# Redesigning a minibinder for an SRPBCC domain-containing protein

The target was an SRPBCC domain-containing protein from Bacteroidota.

Target sequence: MAGIFHNFPIRASSNSVFETITTPKGLDLWWTKSSSGKSGAGELFQFDFGPDYQWTAILSEYIPNEAVEWTMQEADQDWTGTKVGFRLKQNDRVTDVQFYHMGWKSENEHFRTSNFCWAMYLRILKRYLEFGETVGYEDRLNT

Starting binder sequence: QKTESELASLIFTFIFLLPIDYVKENKEEFYEAIKEFIKKGSDWGIVYEQLSKFFEKNPELKEDFLKFLKR

Modelled complex:
């Protein structure tokens, strides 16, 4: 099985990073068009990426300020059953972020596209937390 | 030895997520190489060529990249 990994620093607290990557309001700033879900292991999240891309995931790991993971439920067939997650470690005023998207059955064209798109979305997350920059949903892959 | 997908992740991390944010000046060239990599999938050389051209223009960043690859 294959995985996508992005490890990078964000000049922000782990609390701020964790809140932005785990709450619907936070996810909507950098990733989703809209979303819903409650904090807590086992909770169902809904992710809206526009028409025909209304996905769901189970929050399979939730450790405040340290770790979060979704197991994709309803999604594209090559995303279904994969795990999207973050590990965070704060050192002083910087949080080291370990991002992963694991459980891909093959490294197909969508895997390579997803690898690139994750880097673009995570850059928006980083710039929001470091500089207060926001990017509207329709522009996020063009910046 | 790294796999092609591990190299892709490291290169995308370096280009887009590290503090230098150097992509601004060469965005179009990187995006075209990345699109071609996505389509072809089996030939890293195209993306690596664009990165090499970037390092010729920005030689101070090549050492940072090599250090990053050793993580």
């Amino acid at each position: 099985m294959a995985g996508i990994f992005h490890n990078f620093p964000i000049r922000a607290s782990s609390n701020s990073v964790f809140e932005t990557i785990t709450t619907p309001k936070g996810l909507d700033l950098w990733w989703t068009k809209s979303s819903s879900g409650k904090s807590g292991a086992g909770e169902l999240f809904q992710f809206d990426f526009g028409p025909d891309y209304q996905w769901t995931a189970i929050l399979s790991e939730y450790i405040p300020n340290e770790a979060v993971e979704w197991t994709m439920q309803e999604a594209d067939q090559d995303w279904t059953g994969t795990k999207v997650g973050f590990r965070l470690k704060q050192n002083d005023r910087v949080t080291d972020v370990q991002f992963y998207h694991m459980g891909w059955k093959s490294e197909n064209e969508h895997f390579r596209t997803s690898n690139f798109c994750w880097a673009m979305y995570l850059r928006i997350l980083k710039r929001y937390l470091e500089f207060g920059e926001t990017v509207g949903y329709e522009d996020r892959l063009n910046t | 030895q790294k796999t092609e997908s591990e190299l892709a992740s490291l290169i995308f991390t370096f280009i887009f997520l590290l503090p230098i944010d150097y992509v601004k000046e060469n965005k179009e060239e990187f995006y075209e190489a990345i699109k071609e990599f996505i389509k072809k999938g089996s030939d890293w050389g195209i993306v690596y060529e664009q990165l090499s051209k970037f390092f010729e223009k920005n030689p101070e960043l090549k050492e940072d990249f090599l250090k990053f690859l050793k993580r």

All structures and shifts in binding described here were predicted by computer, not measured.

## Step 1: G to Y at position 41

Tyrosine at binder position 41 was predicted to weaken binding sharply relative to the parent, the best design so far and here the starting sequence. G41 sat in a loop, only grazing the target's R112, and the variant could not be placed reliably. Glycine permits backbone angles that other residues resist, so the loop may have needed its flexibility or small size.

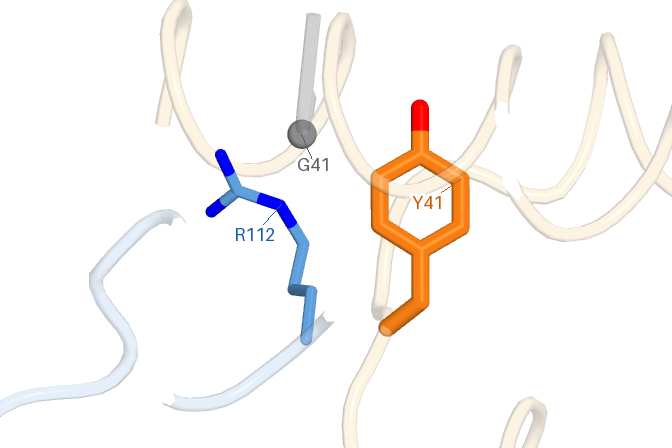
G to Y at position 41 near target R112, overlaid on the parent's pose, with the old residue gray, the new one orange and the target's residues blue. Throughout, dashed lines are the polar contacts of just the one model drawn; the text goes by what most predictions agree on, which may be fewer bonds.

## Step 2: S to T at position 9, L to Y at position 17, I to V at position 34

Predicted affinity fell steeply with these three changes, and no dependable pose emerged. In the parent, binder S9 hydrogen-bonded to target N115, L17 nestled against target H6, F8, L122 and R123, and I34 rested on target F116. Tyrosine may have crowded the largely nonpolar site around L17, but no single change could be blamed.

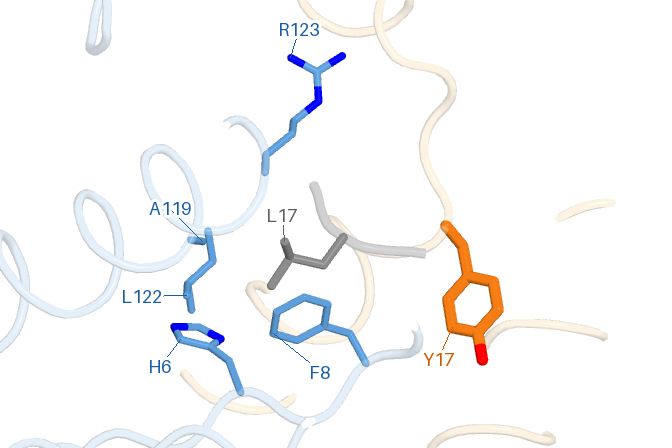
L to Y at position 17, overlaid on the parent's pose, with target H6, F8, A119, L122 and R123.

## Step 3: L to P at position 18

The proline variant was expected to be a much weaker binder. L18, in the loop after the binder's first helix, had leaned on target F8, whereas the variant's position was uncertain. Proline restricts the backbone and may have distorted the loop beside L17.

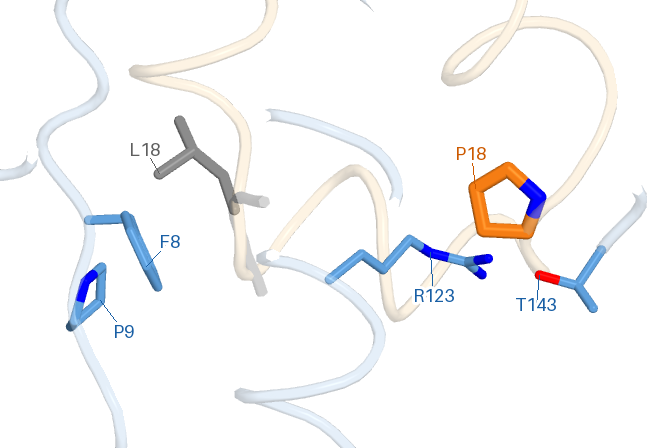
L to P at position 18, overlaid on the parent's pose, with target F8, P9, R123 and T143.

## Step 4: F to W at position 12, K to R at position 27, K to F at position 39

Together these changes were predicted to strengthen binding, and the variant became the parent. Binder W12 kept phenylalanine's contacts with target N115 and F116, and its larger ring also reached H6. Binder R27 lay against target R123 despite their shared positive charge, while F39, like the lysine before it, hardly met the target.

Elsewhere, binder F16 gained a backbone hydrogen bond to target R123 but left A119, and binder F37 and I38 lost contact with target R112 and E109, respectively. This step alone could not show which change helped.

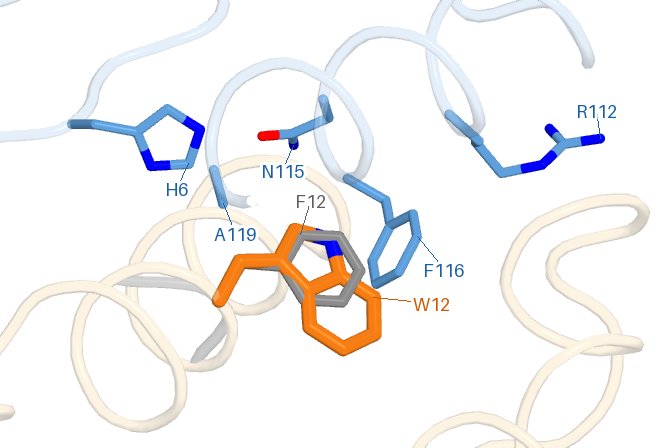
F to W at position 12, with target H6, R112, N115, F116 and A119.

## Step 5: F to M at position 16, L to M at position 18, R to A at position 27

The modelled interaction got far weaker with this trio, leaving no trustworthy pose. The parent's F16 had covered target F116, M120 and R123, its L18 had only brushed P9, and its R27 had touched R123. Flexible methionine may have been a poor substitute for the ring at 16, though the other changes could also have been responsible.

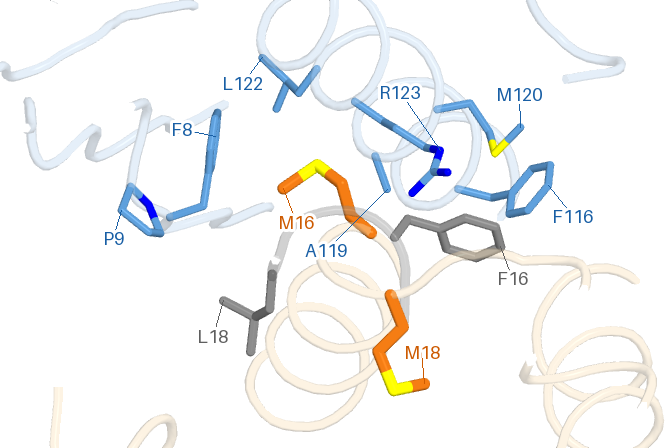
F to M at position 16 and L to M at position 18, with target F8, P9, F116, A119, M120, L122 and R123.

## Step 6: S to L at position 9, L to H at position 17, E to R at position 28

This combination was predicted to bind far worse, and the model did not settle on a complex. Leucine could not reproduce the side-chain hydrogen bond from binder S9 to target N115. Histidine brought polarity where L17 had fitted among target H6, F8, A119, L122 and R123. Binder E28 had scarcely reached target T143, making the other two changes likelier causes.

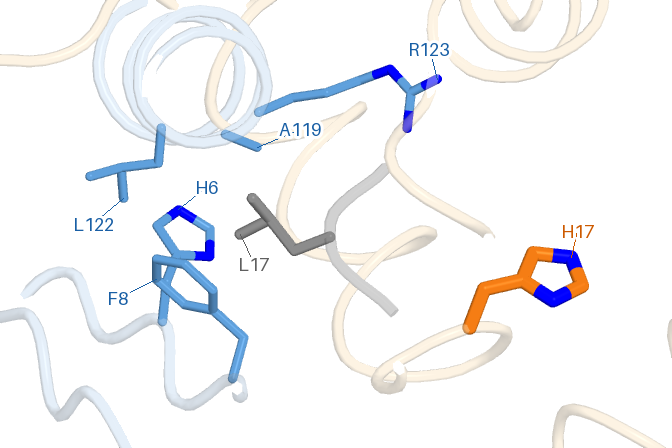
L to H at position 17, overlaid on the parent's pose, with target H6, F8, A119, L122 and R123.

## Step 7: L to K at position 18

Predicted affinity rose sharply with lysine at 18, and the change was carried forward. Where leucine had merely brushed target P9, lysine packed against it, and the binder shifted on the target. Binder D43 formed a salt bridge with target R112, W44 met N115, and W12 reached A119. The hydrogen bonds from binder T13 to target H6 and from F16 to R123 disappeared, as did the contact between L17 and A119.

Lysine formed no salt bridge of its own, so the benefit may have come from the repositioning.

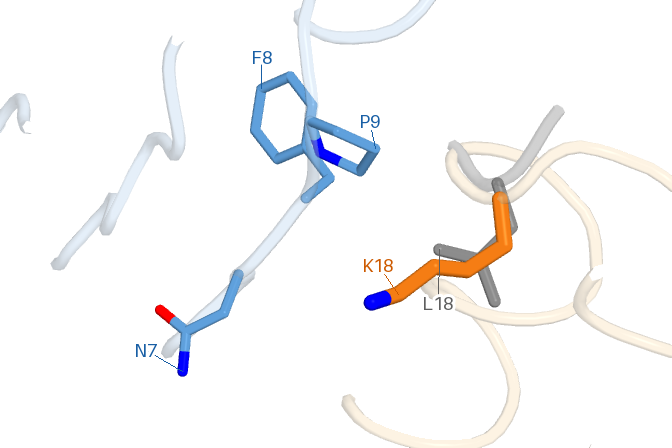
L to K at position 18, with target N7, F8 and P9.

## Step 8: K to M at position 18

Methionine at the same position was predicted to weaken binding greatly, so lysine stayed. Binder M18 touched target F8 as well as P9, T13 regained its hydrogen bond to H6, and F16 and L17 reached A119. However, the salt bridge from binder D43 to target R112 broke, and W12 left H6 and A119.

Like leucine, methionine is nonpolar, and it may have favored a placement that cost the distant salt bridge. More local packing did not mean a better prediction.

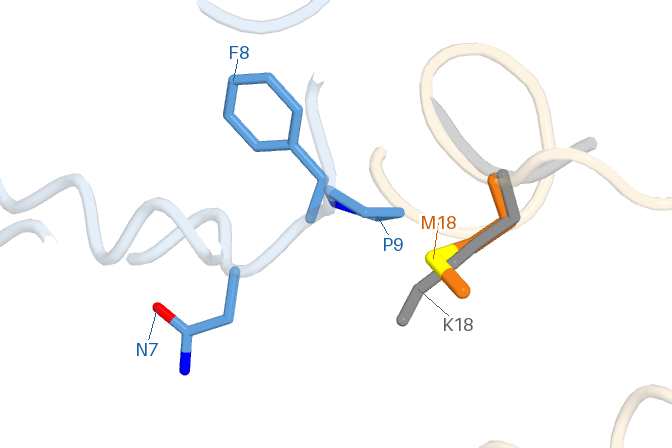
K to M at position 18, with target N7, F8 and P9.

## Step 9: W to F at position 12

Restoring phenylalanine made the modelled interaction stronger and gave a new parent. Binder F12 kept target N115 and F116 while giving up H6 and A119. The smaller ring seemed to leave room for its neighbors: binder T13 again hydrogen-bonded to target H6, and F16 reached A119. Binder W44 also gained target F111, although K18 eased away from P9.

Tryptophan was therefore unnecessary here, and may not have been the source of the gain in step 4.

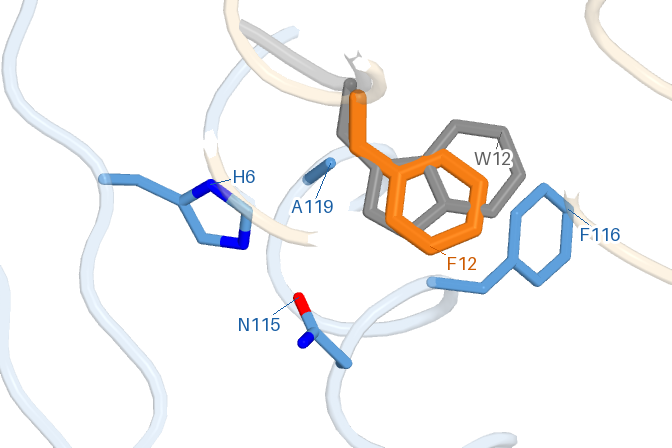
W to F at position 12, with target H6, N115, F116 and A119.

## Step 10: S to M at position 5

Predicted affinity fell with methionine at 5. In the binder's first helix, S5 had hydrogen-bonded to target E107 and touched F111. Methionine lay against E107, F111 and R112 but lost the hydrogen bond. Binder W44 also left target F111, while P19 gained P9. A small hydroxyl side chain apparently suited the acidic E107 better than a long nonpolar one.

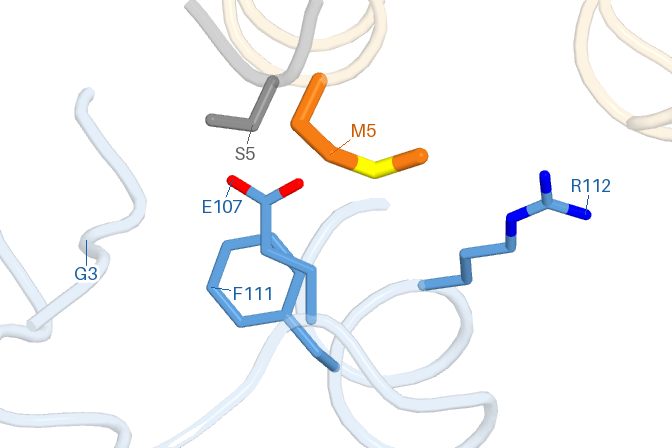
S to M at position 5, with target G3, E107, F111 and R112.

## Step 11: F to P at position 12, F to A at position 16, K to R at position 18

This variant was expected to be a far weaker binder, and its placement was unreliable. It lacked both binder rings that had covered the target helix from N115 to R123, and proline probably disrupted the binder's own helix. K18 had only skimmed target N7, F8 and P9, and arginine's effect there could not be separated from the rest.

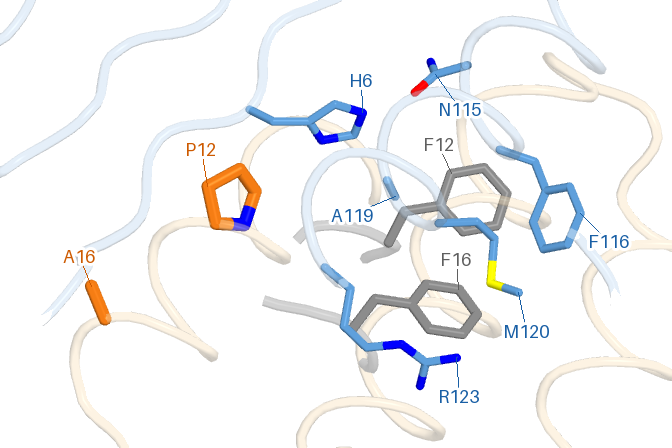
F to P at position 12 and F to A at position 16, overlaid on the parent's pose, with target H6, N115, F116, A119, M120 and R123.

## Step 12: L to A at position 17

Alanine alone was predicted to weaken binding severely, with no credible pose remaining. Binder L17 had bridged the target's strand, at H6 and F8, and its helix, at L122 and R123. A methyl group was probably too short to fill that space.

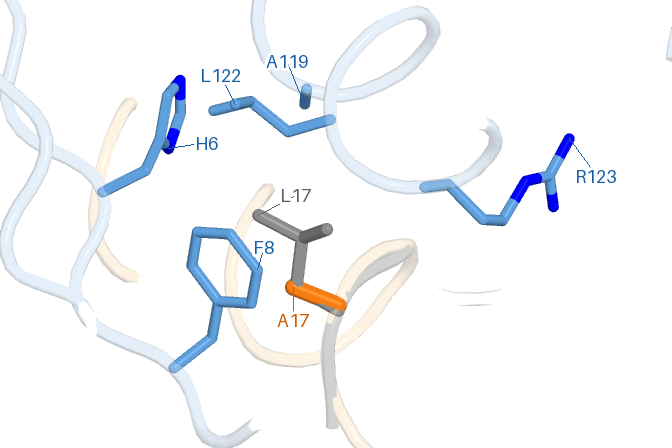
L to A at position 17, overlaid on the parent's pose, with target H6, F8, A119, L122 and R123.

## Step 13: W to F at position 44

Predicted affinity was about unchanged with phenylalanine at 44, and the parent was retained. In a binder loop, W44 had touched target F111, R112 and N115, whereas F44 kept only R112. The extra reach of tryptophan apparently added little.

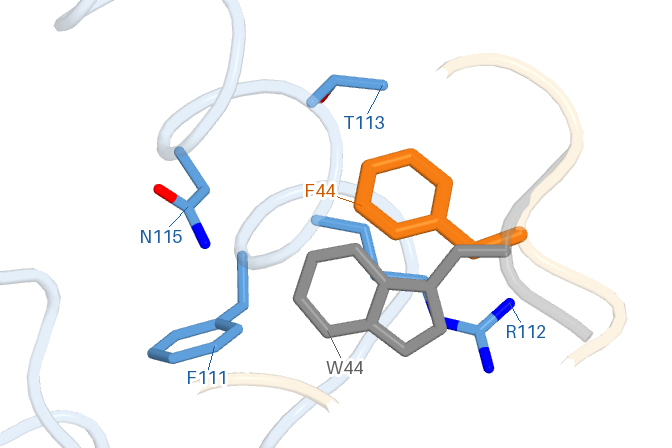
W to F at position 44, with target F111, R112, T113 and N115.

## Step 14: F to I at position 16

The isoleucine variant was predicted to bind about as well as the parent and was not adopted. Binder I16 met the same target residues as F16, namely F116, A119, M120 and R123, and L17 gained A119. This patch seemed to need nonpolar bulk, but not necessarily a ring.

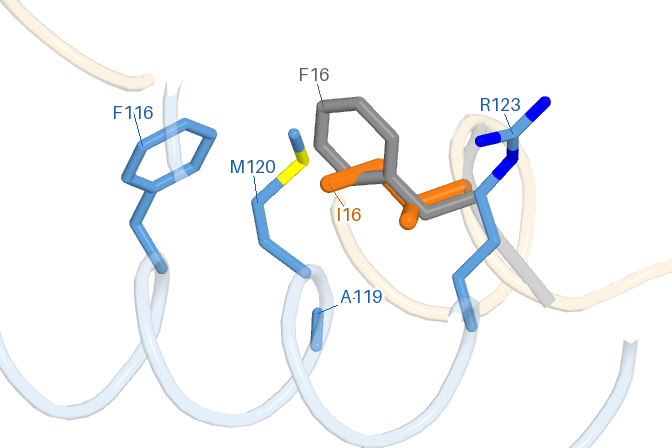
F to I at position 16, with target F116, A119, M120 and R123.

## Step 15: F to H at position 16

With histidine at 16, the modelled interaction became much weaker and the pose uncertain. Histidine kept a ring but offered polar nitrogens to the greasy patch around target F116 and M120. Given the tolerance for isoleucine, hydrophobicity probably mattered more than aromaticity.

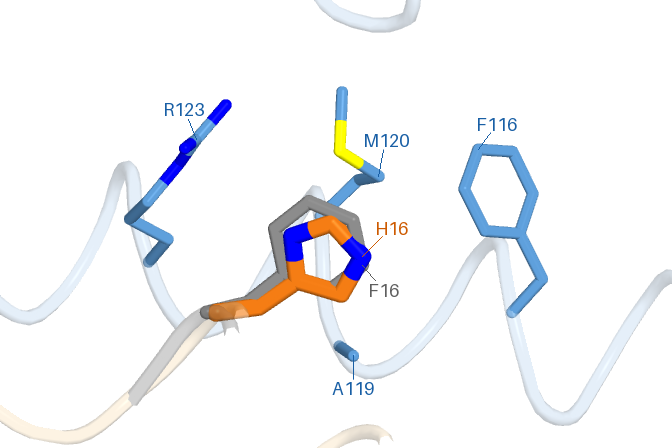
F to H at position 16, overlaid on the parent's pose, with target F116, A119, M120 and R123.

## Step 16: L to Q at position 17

Glutamine at 17 was predicted to bind far worse, and no convincing complex formed. It is close to leucine in size, but burying its amide beside target F8 and L122 would mean shedding water with little compensation. Together with the alanine result, this suggested that the site needed both bulk and nonpolar character.

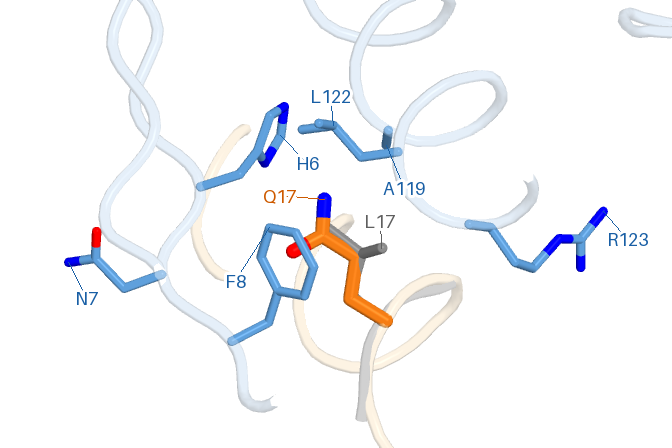
L to Q at position 17, overlaid on the parent's pose, with target H6, N7, F8, A119, L122 and R123.

## Step 17: L to H at position 17, D to E at position 43, Q to R at position 50

Predicted affinity dropped greatly with these changes. Binder H17 kept target F8, L122 and R123 and hydrogen-bonded to the backbone of A119, but lost H6. Binder E43, though still acidic, made no lasting contact in place of the salt bridge to target R112. Binder R50 kept target F116, adding M120 and a hydrogen bond to the backbone of T143. Elsewhere, binder F12 gained target A119 and T13 lost its bond to H6.

The new contacts apparently did not offset the polar residue at 17 and the lost interactions, though their separate effects were unknown.

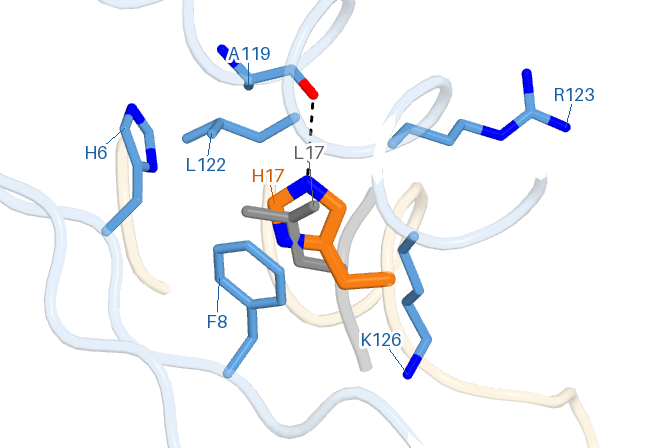
L to H at position 17, with target H6, F8, A119, L122, R123 and K126.

## The final design

The best design came from step 9. It was predicted to bind far better than the start, with a confidently modelled interface, and carried L to K at position 18, K to R at position 27 and K to F at position 39.

Final binder sequence: QKTESELASLIFTFIFLKPIDYVKENREEFYEAIKEFIFKGSDWGIVYEQLSKFFEKNPELKEDFLKFLKR

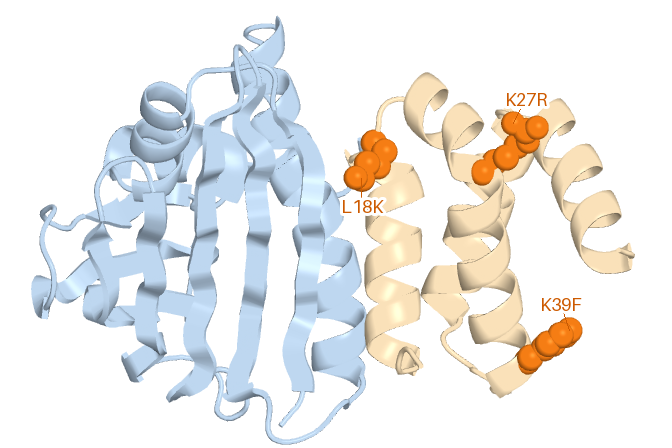
The whole final complex, with the target pale blue, the binder pale orange and the side chains that differ from the start as orange spheres.

## What this target wants from a binder

The predictions favored a nonpolar core on the binder's first helix: F12 against target N115 and F116, phenylalanine or isoleucine at 16 against F116, A119, M120 and R123, and L17 between the target's strand and helix. Around that core, small hydroxyl side chains made hydrogen bonds, from binder S5 to target E107, S9 to N115 and T13 to H6, although only S5 was tested alone.

Farther along, the favored pose paired binder D43 with target R112, accepted either tryptophan or phenylalanine at 44, and set binder I46 and Q50 against target F116. Lysine was preferred at 18 despite making little final contact, perhaps through its effect on the pose. Binder R27 and F39 were never tested singly.

The predictions argued against polar residues at 16 or 17, alanine at 17, methionine at 5, leucine, methionine or proline at 18, and tyrosine in place of G41.